Nanobody edits against a helical site on a DUF86 protein

A phenylalanine on one of the target's helices, surrounded by both greasy and charged side chains, gave this site its character. The target was a DUF86 domain-containing protein from the Asgard group, and the binder was a 116-residue nanobody. Every structure here was a computer model, and every binding outcome was a prediction drawn from those models, with nothing measured.

Target sequence: MSDSELKSRVLFLQEALRKLGEIALAKKEDFLAKYTLRDSALRNFQVVIECLTDIGNYMLRRGKQKTPETRAEVFQLLCRAGHLPAELENDLVEMARFRNLHVHTYSAVNLSYMCETLQRRLTFLKKVAALITRVCSSRP

Starting nanobody: QVQLVESGGGLVRTGGSLRLSCAASGSTFGLLFFKWYRQAPGLQREWIATIYDNGAVRYASSVEGRFTGSRENEETVYLYLNNLEPEDTAVYYCEVEGGWSGRRYWGQGTQVTVSS

Modelled complex:
């Protein structure tokens, strides 16, 4: 990945986080009622995780680390090489395995749980994005 | 591993006030939501407040207007208990939830006793 491609990934990351921030301001009633808000949240989560994975791969190649075989391994190697805090490894691996918001029923209780999960995961992604961006920029 | 320590409980008279504290230590990166609960003798644990990472606070109807939550930083929150009544007597617990997986950590609790 070139420096130009890295810059593009950082811009996509920032835009996806911005969109998630707007969705997170929506009322729970709107999130429950509006399928498009839930789909947009899911899509932008996927974009953020893809961008973080791509930046992580760049950092591993620059550091001449082993080539990861999975998205989860990217974050395992970043933690084990000391680029990211070791205590984050399990959370980052689970993040990398994210597929869906896991809605199996349409009860208000399940959707309220989804809203709280969205807020927690968004905050986690913002902190990881800031950390990875800072670490990536501080190495030649 | 996160450790939570509540403090600030004690004995007060009806109408009195207390400030409870909850401090997190250990691996605190990614801690997000602090919640306050209380448990009176013989009753189930009751949610009373949630303090978000941006400092916003939601309250149970039973304490709204009398209790005020605040957040000093990512590791420390407070609960101000005002205009206390005997039914507020309970052990007050702090819980924090964080990370991608939503791991929860609990404190040991702090006793609040309100005398008439």
């Amino acid at each position: 990945m070139s420096d130009s491609e890295l810059k593009s990934r950082v811009l996509f990351l920032q835009e996806a986080l911005r969109k998630l921030g707007e969705i997170a301001l929506a009322k729970k009633e709107d999130f429950l009622a509006k399928y498009t808000l839930r789909d947009s949240a899911l899509r932008n989560f996927q974009v953020v995780i893809e961008c973080l994975t791509d930046i992580g791969n760049y950092m591993l190649r620059r550091g001449k680390q082993k080539t990861p075989e999975t998205r989860a391994e990217v974050f395992q190697l970043l933690c084990r090489a000391g680029h990211l805090p070791a205590e984050l490894e399990n959370d980052l691996v689970e993040m990398a395995r994210f597929r869906n918001l896991h809605v199996h029923t349409y009860s208000a209780v399940n959707l309220s749980y989804m809203c709280e999960t969205l807020q927690r995961r968004l905050t986690f992604l913002k902190k990881v994005a800031a950390l990875i961006t800072r670490v990536c920029s501080s190495r030649p | 591993q996160v450790q939570l320590v509540e403090s600030g409980g004690g004995l007060v008279r009806t109408g009195g006030s207390l400030r409870l504290s909850c401090a997190a230590s250990g691996s605190t990166f990614g801690l997000l939501f602090f919640k306050w609960y209380r448990q009176a003798p013989g009753l189930q644990r009751e949610w009373i407040a949630t303090i978000y990472d941006n400092g916003a606070v939601r309250y149970a109807s039973s304490v709204e207007g009398r209790f005020t939550g605040s957040r000093e930083n990512e590791e420390t929150v407070y609960l101000y208990l005002n205009n206390l009544e005997p039914e507020d007597t309970a052990v007050y617990y702090c819980e924090v939830e964080g990370g991608w997986s939503g791991r929860r950590y609990w404190g040991q609790g702090t006793q609040v006793t309100v005398s008439s």

Numbering runs sequentially along each chain and follows no antibody scheme. That phenylalanine was target Phe124, which met Trp100 of the nanobody's CDR3 loop, while CDR1 lay along target Glu87, Leu88, Thr123 and Lys127. Each mutant was built from and compared with the reference, meaning the best design so far. All edits were in the nanobody.

1. Changing leucine 31 to isoleucine in CDR1 gave a poorer predicted binder. The leucine had only grazed target Lys127, and the isoleucine made no lasting contact. Branching closer to the backbone may have affected the loop, but so small a contact change explained little.

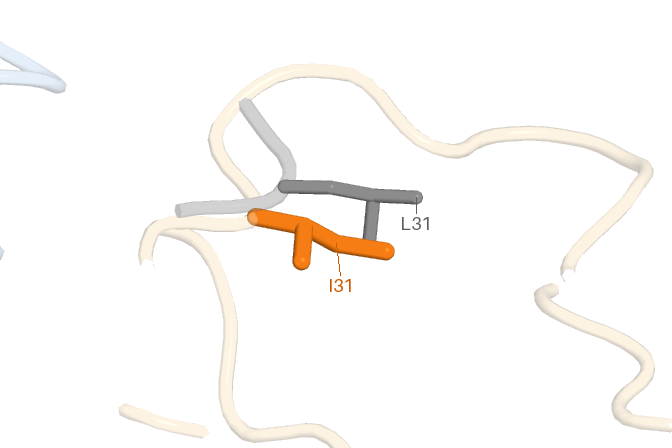
Leucine 31 to isoleucine, with no target residue near enough to draw; close-ups show the old side chain in gray, the new in orange and target residues in blue. Only one of the repeated predictions is pictured each time, with dashes for its possible hydrogen bonds; only those that persist from model to model count as bonds in the text.

2. With arginine 103 to alanine in CDR3, the mutant was a poorer predicted binder. Neither residue held a steady target contact. The edit did remove a positive charge near the acidic target Asp91, so a weakened electrostatic attraction was one possible cause.

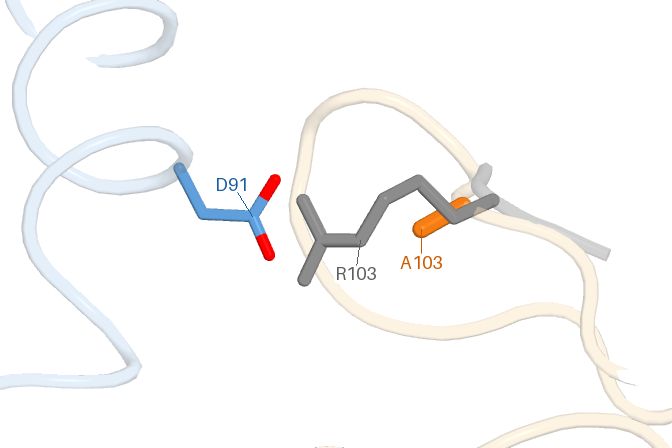
Arginine 103 to alanine, shown with target Asp91.

3. Leucine 32 to aspartate in CDR1, together with tryptophan 100 to phenylalanine, made a poorer predicted binder. The leucine had rested on target Arg120 and Thr123, whereas the aspartate reached only Thr123, adding a hydrogen bond there. The tryptophan had packed against target Phe45, Asp91, Glu94, Met95, Phe98, Arg121, Phe124 and Leu125. The smaller ring gave up the packing on Phe45, Asp91 and Leu125, along with a backbone hydrogen bond to Arg120. It probably filled the pocket less well, though either edit could have been responsible.

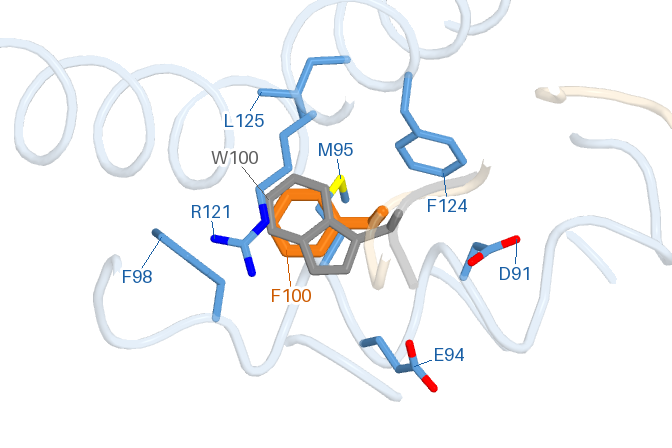
Tryptophan 100 to phenylalanine among target Asp91, Glu94, Met95, Phe98, Arg121, Phe124 and Leu125.

4. Two CDR3 edits, glycine 99 to lysine and glycine 102 to arginine, produced a far poorer predicted binder. The first glycine had hydrogen-bonded to target Arg120 through its backbone, and the second had brushed the same residue. The mutant had no reliable placement on the target. Long, positive side chains beside an arginine could plausibly have caused both crowding and repulsion.

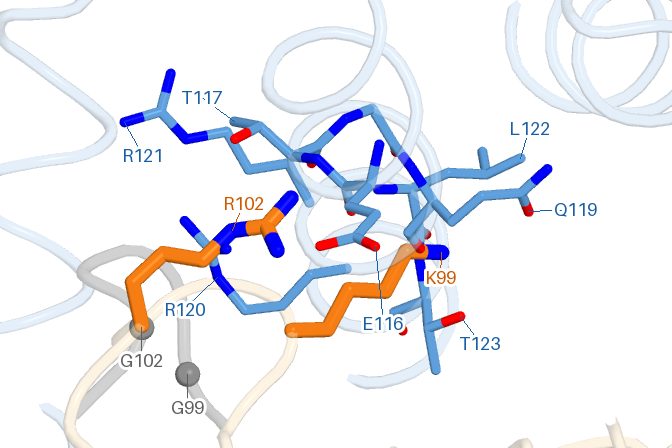
Glycine 99 to lysine and glycine 102 to arginine, overlaid on the reference pose beside target residues Glu116 through Thr123.

5. A poorer predicted binder also came from phenylalanine 33 to leucine in CDR1. The ring had lightly touched target Glu116, Gln119 and Arg120. The leucine packed on Arg120, and hydrogen bonds appeared from the binder's Leu31 backbone to target Lys127 and from its Ser101 to target Glu94. These gains did not account for the result; perhaps the ring had helped support the binder's loops.

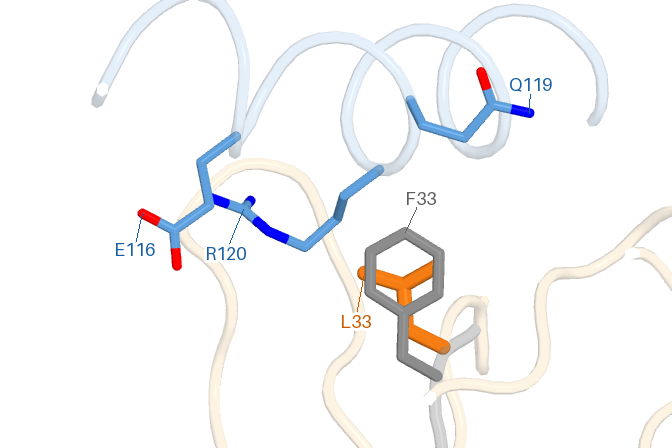
Phenylalanine 33 to leucine near target Glu116, Gln119 and Arg120.

6. Serine 27 to glutamine, phenylalanine 29 to glycine and tryptophan 100 to tyrosine yielded a much poorer predicted binder. In CDR1, the serine had lain against target Glu87 and the phenylalanine against Leu88 and Lys127. The mutant found no dependable pose. Removing one aromatic side chain while putting a smaller, more polar one in the pocket may have cost too much packing at once.

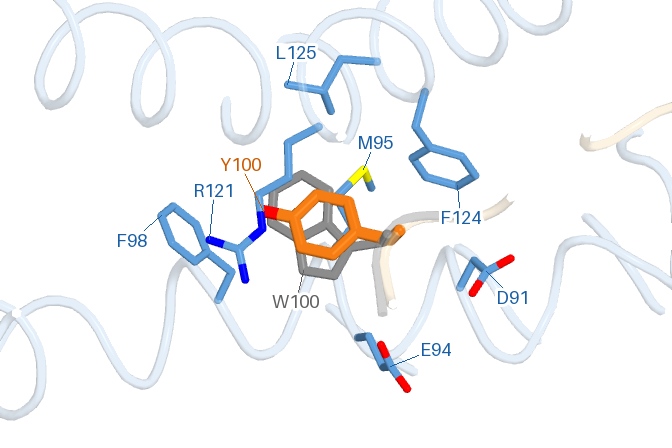
Tryptophan 100 to tyrosine with target Asp91, Glu94, Met95, Phe98, Arg121, Phe124 and Leu125.

7. The mutant combining leucine 32 to lysine, lysine 35 to glutamine and arginine 58 to phenylalanine was a far poorer predicted binder. Lys35, in CDR1, had just reached target Glu116, and Arg58, in CDR2, had sat near the like charge of target Lys28. Removing that repulsion might have been expected to help, but the complex could not be modelled with confidence. One suspect was the new lysine, which put positive charge where leucine had leaned on target Arg120.

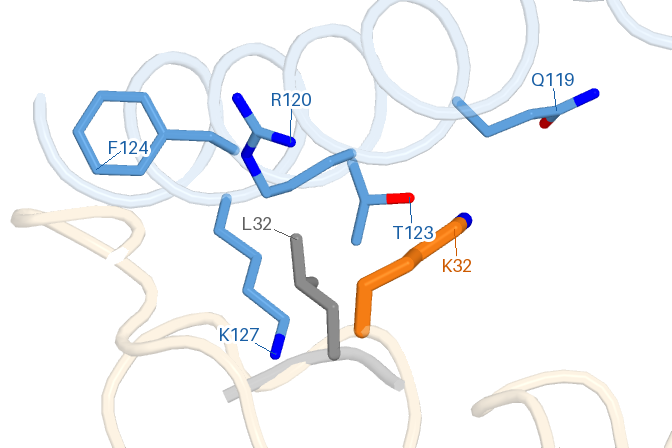
Leucine 32 to lysine, overlaid on the reference pose with target Gln119, Arg120, Thr123, Phe124 and Lys127.

8. Phenylalanine 29 to leucine, glutamate 97 to aspartate and arginine 103 to lysine together gave a much poorer predicted binder. The phenylalanine had covered target Leu88 and Lys127, the CDR3 glutamate had skimmed Arg120, and the arginine had no stable partner. All three edits kept their general chemistry, yet no convincing pose emerged. The old contacts did not explain so large a drop.

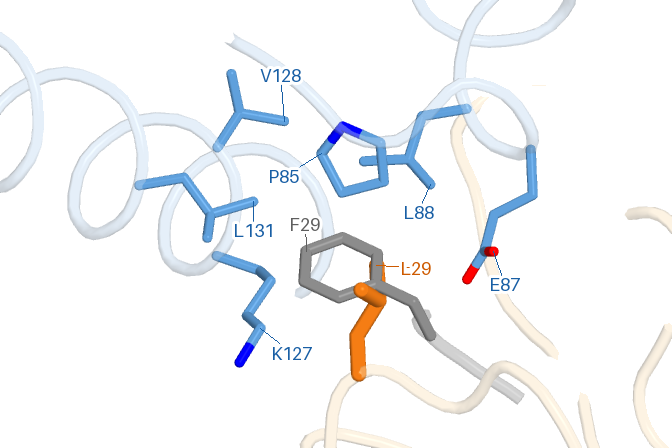
Phenylalanine 29 to leucine near target Pro85, Glu87, Leu88, Lys127, Val128 and Leu131.

9. Tryptophan 100 to isoleucine, serine 101 to tyrosine and glycine 102 to aspartate made a far poorer predicted binder. This stretch of CDR3 had supplied both the ring in the pocket and the serine's hydrogen bonds to target Asp91. The mutant's position on the target was uncertain. Isoleucine offers much less surface than tryptophan, a likely cost, though the other two edits could have contributed.

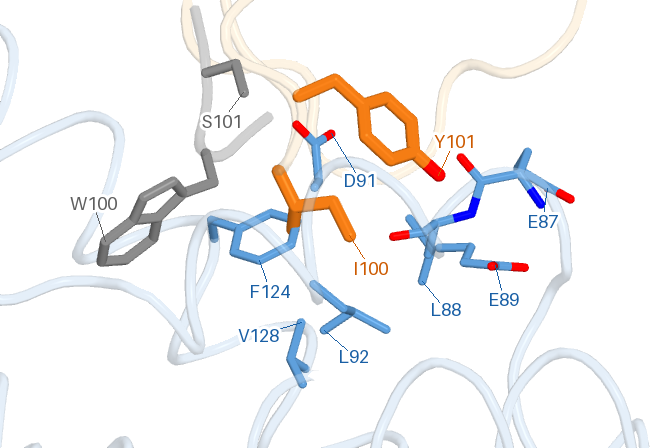
Tryptophan 100 to isoleucine and serine 101 to tyrosine, overlaid on the reference pose near target Leu88, Asp91, Leu92 and Phe124.

10. Leucine 32 to serine, glutamate 97 to aspartate and glycine 98 to proline resulted in a much poorer predicted binder. All three original residues had bordered target Arg120, the leucine most closely, and the mutant lacked a trustworthy pose. Serine would offer less packing and proline would restrict the CDR3 backbone, but their effects could not be separated.

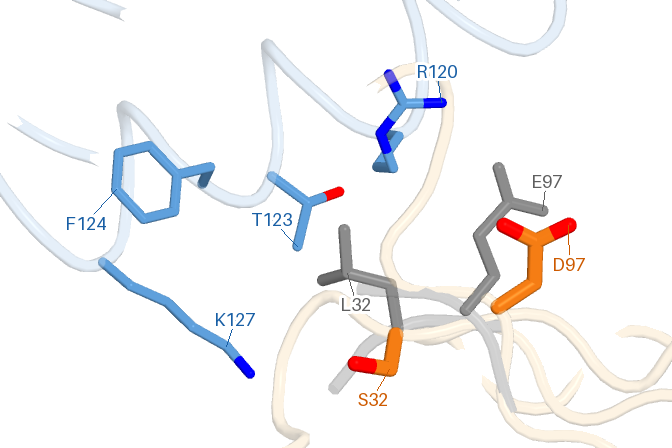
Leucine 32 to serine and glutamate 97 to aspartate, overlaid on the reference pose with target Arg120, Thr123, Phe124 and Lys127.

11. On its own, serine 101 to phenylalanine gave a poorer predicted binder. The serine had hydrogen-bonded to target Asp91 through both side chain and backbone, while the ring merely lay against Asp91 and Glu94. The binder's Gly99 and Trp100 also lost backbone hydrogen bonds, to target Arg120 and Asp91 respectively. A nonpolar ring seemed ill suited to two acidic neighbors.

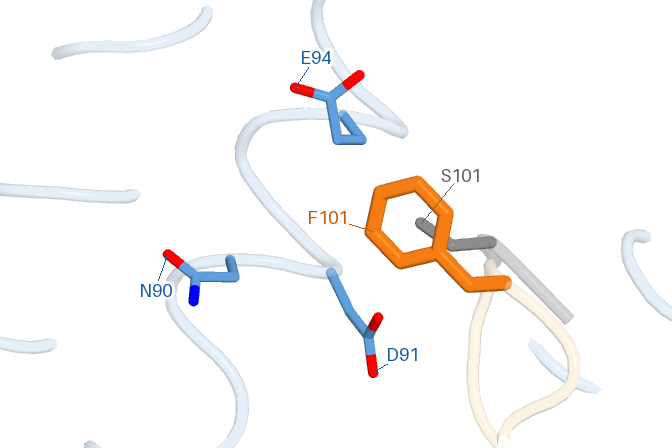
Serine 101 to phenylalanine beside target Asn90, Asp91 and Glu94.

12. Pairing phenylalanine 29 to glutamine with serine 101 to lysine gave a better predicted binder. Position 29 traded target Leu88 and Lys127 for Pro85 and Glu87. The lysine gave up the serine's bonds to target Asp91 and packed on Glu94, where its positive charge may have suited the acidic patch. Binder Leu32 gained target Phe124, binder Phe33 gained Thr123, and Asp53 in CDR2 formed a salt bridge with target Lys126. Backbone hydrogen bonds to target Arg120 and Arg121 were lost, from binder Gly99 and Trp100 respectively. Neither edit could be credited alone, and both went into the new reference.

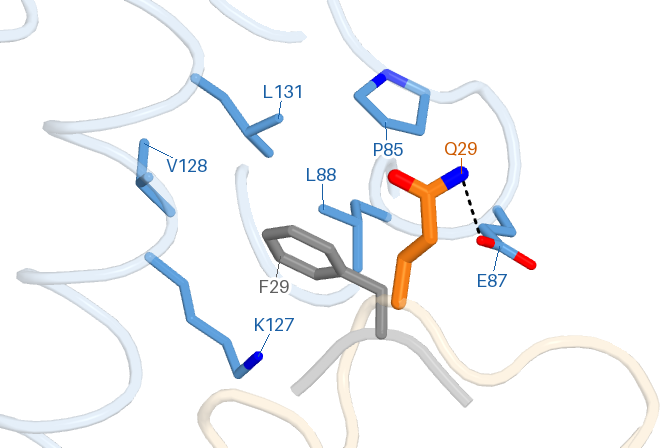
Phenylalanine 29 to glutamine near target Pro85, Glu87, Leu88, Lys127, Val128 and Leu131.

13. Glutamine 29 to alanine, leucine 31 to isoleucine and arginine 58 to lysine together made a better predicted binder. The alanine kept target Pro85 and Glu87, added Leu88 and formed a backbone hydrogen bond to Glu87, suggesting that a small side chain let CDR1 settle closer. Position 31 still only grazed target Lys127, and position 58 had no steady contact before or after. The isoleucine had been unfavorable alone in the first mutant, so it may simply have been tolerated here. All three edits were carried forward.

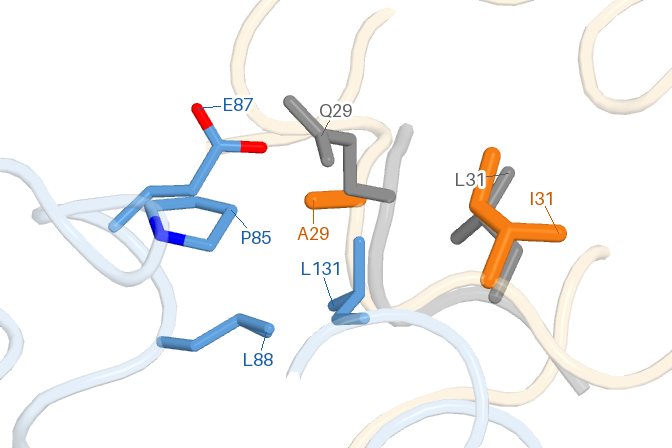
Glutamine 29 to alanine and leucine 31 to isoleucine with target Pro85, Glu87, Leu88 and Leu131.

14. With threonine 28 to valine in CDR1 and glycine 99 to valine, the mutant was a far poorer predicted binder. The threonine's backbone had hydrogen-bonded to target Glu87, and the glycine had lightly touched Asp91, Arg120 and Phe124. No reliable pose remained. A branched side chain may not have fitted in the glycine's place, although the threonine edit could also have mattered.

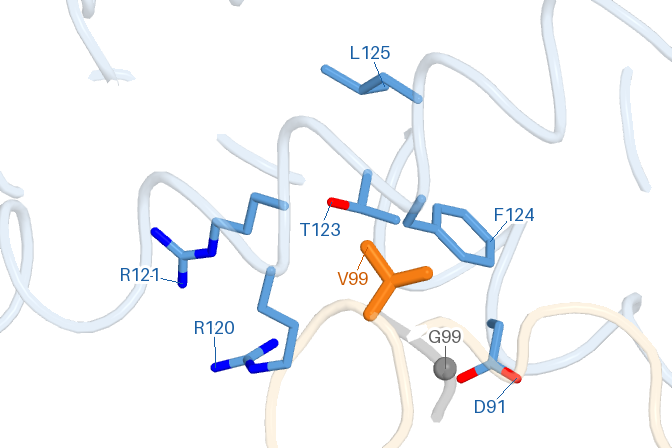
Glycine 99 to valine, overlaid on the reference pose with target Asp91, Arg120, Arg121, Thr123, Phe124 and Leu125.

15. The single edit glycine 98 to valine produced a better predicted binder. Neither residue made a steady target contact, and the neighboring binder Glu97 lost its packing and salt bridge with target Arg120, so the contacts did not explain the gain. Valine may have steadied CDR3 by limiting its flexibility. This mutant became the reference.

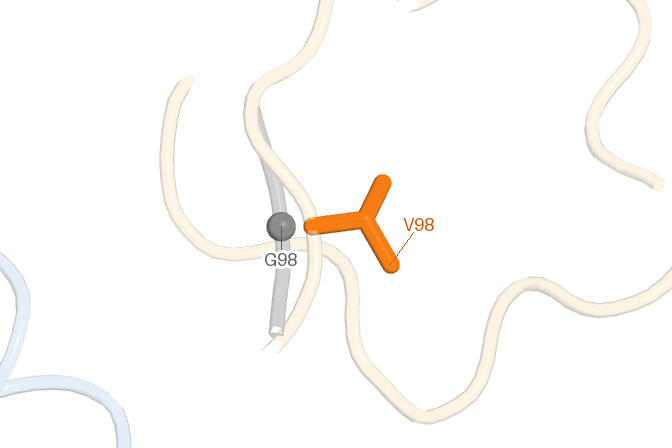
Glycine 98 to valine, with no target residue close enough to be drawn.

16. Alanine 29 to serine, leucine 32 to isoleucine and lysine 101 to arginine added up to a poorer predicted binder. The serine gained a hydrogen bond to target Glu87 but left Pro85 and Leu88. The isoleucine added target Lys127 to the leucine's contacts, and the arginine lay on Glu94 as the lysine had. Binder Glu97 regained its salt bridge, but three links to the target vanished: Thr28 to Glu87, Phe33 to Thr123 and Asp53 to Lys126, binder residue first in each. Those losses may have outweighed the additions.

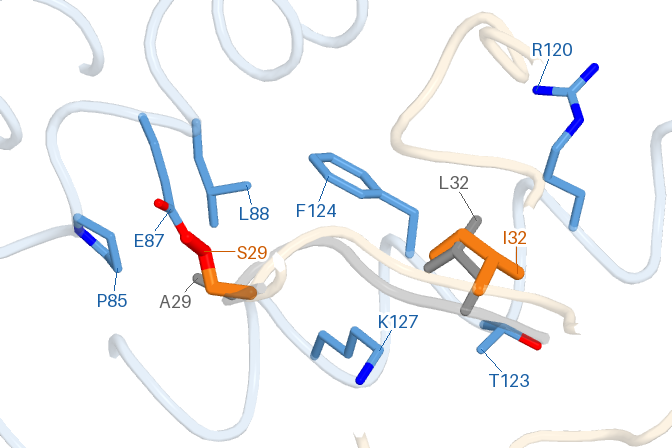
Alanine 29 to serine and leucine 32 to isoleucine with target Pro85, Glu87, Leu88, Arg120, Thr123, Phe124 and Lys127.

17. Glycine 99 to asparagine, alone, gave a far poorer predicted binder. Where the glycine had made only light contact, the asparagine packed on target Asp91 and Phe124 and hydrogen-bonded to Asp91. Binder Glu97 recovered its salt bridge to target Arg120, and binder Lys101 gained a backbone hydrogen bond to Asp91. The added contacts did not explain the decline. Since lysine and valine here had also appeared in much poorer mutants, the loop probably needed glycine's small size or backbone freedom.

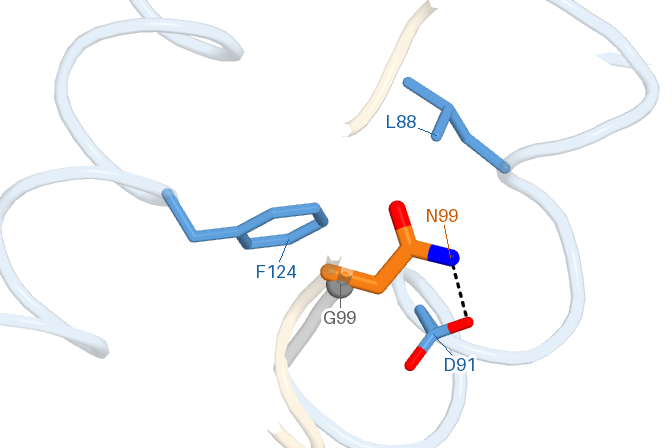
Glycine 99 to asparagine beside target Leu88, Asp91 and Phe124.

The best design was mutant 15, a far better predicted binder than the start, with a confidently modelled interface. It differed from the starting nanobody at Ala29, Ile31, Lys58, Val98 and Lys101.

Final nanobody: QVQLVESGGGLVRTGGSLRLSCAASGSTAGILFFKWYRQAPGLQREWIATIYDNGAVKYASSVEGRFTGSRENEETVYLYLNNLEPEDTAVYYCEVEVGWKGRRYWGQGTQVTVSS

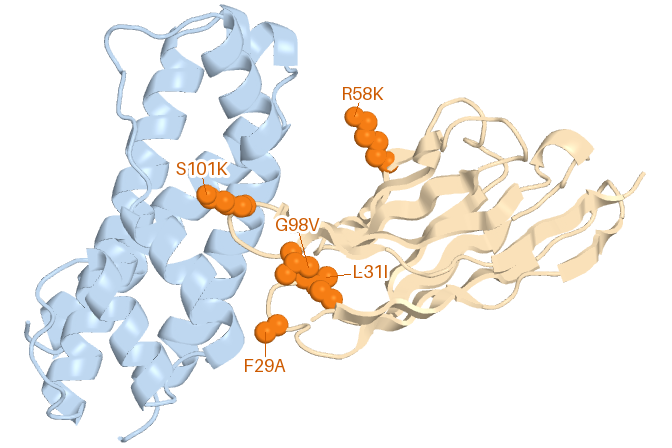
The final complex, with the target in pale blue, the binder in pale orange and side chains that differ from the start as orange spheres.

For this target, the predictions favored a large aromatic anchor at binder position 100. Tryptophan there packed among target Met95, Phe98, Phe124 and Leu125 and bonded through its backbone to Asp91 and Arg120. Every mutant replacing it fared worse, though each carried other edits. Around it, the models preferred glycine at 99, valine at 98 and positive side chains toward the acidic patch, with binder Lys101 on target Glu94 and binder Arg103 forming a salt bridge with Asp91 in the final complex.

In CDR1, they favored a small alanine at 29 against target Pro85, Glu87 and Leu88, with hydrophobic Leu32 and aromatic Phe33 over target Arg120 and Thr123. The acidic binder residues Asp53 and framework Glu74 paired with target Lys126 and Lys127, though neither was ever edited. The predictions argued against a side chain at 99, a smaller residue at 100, an aromatic ring at 101 and, less certainly, a polar or charged residue at 32. Extra contacts alone did not reliably make a better predicted binder.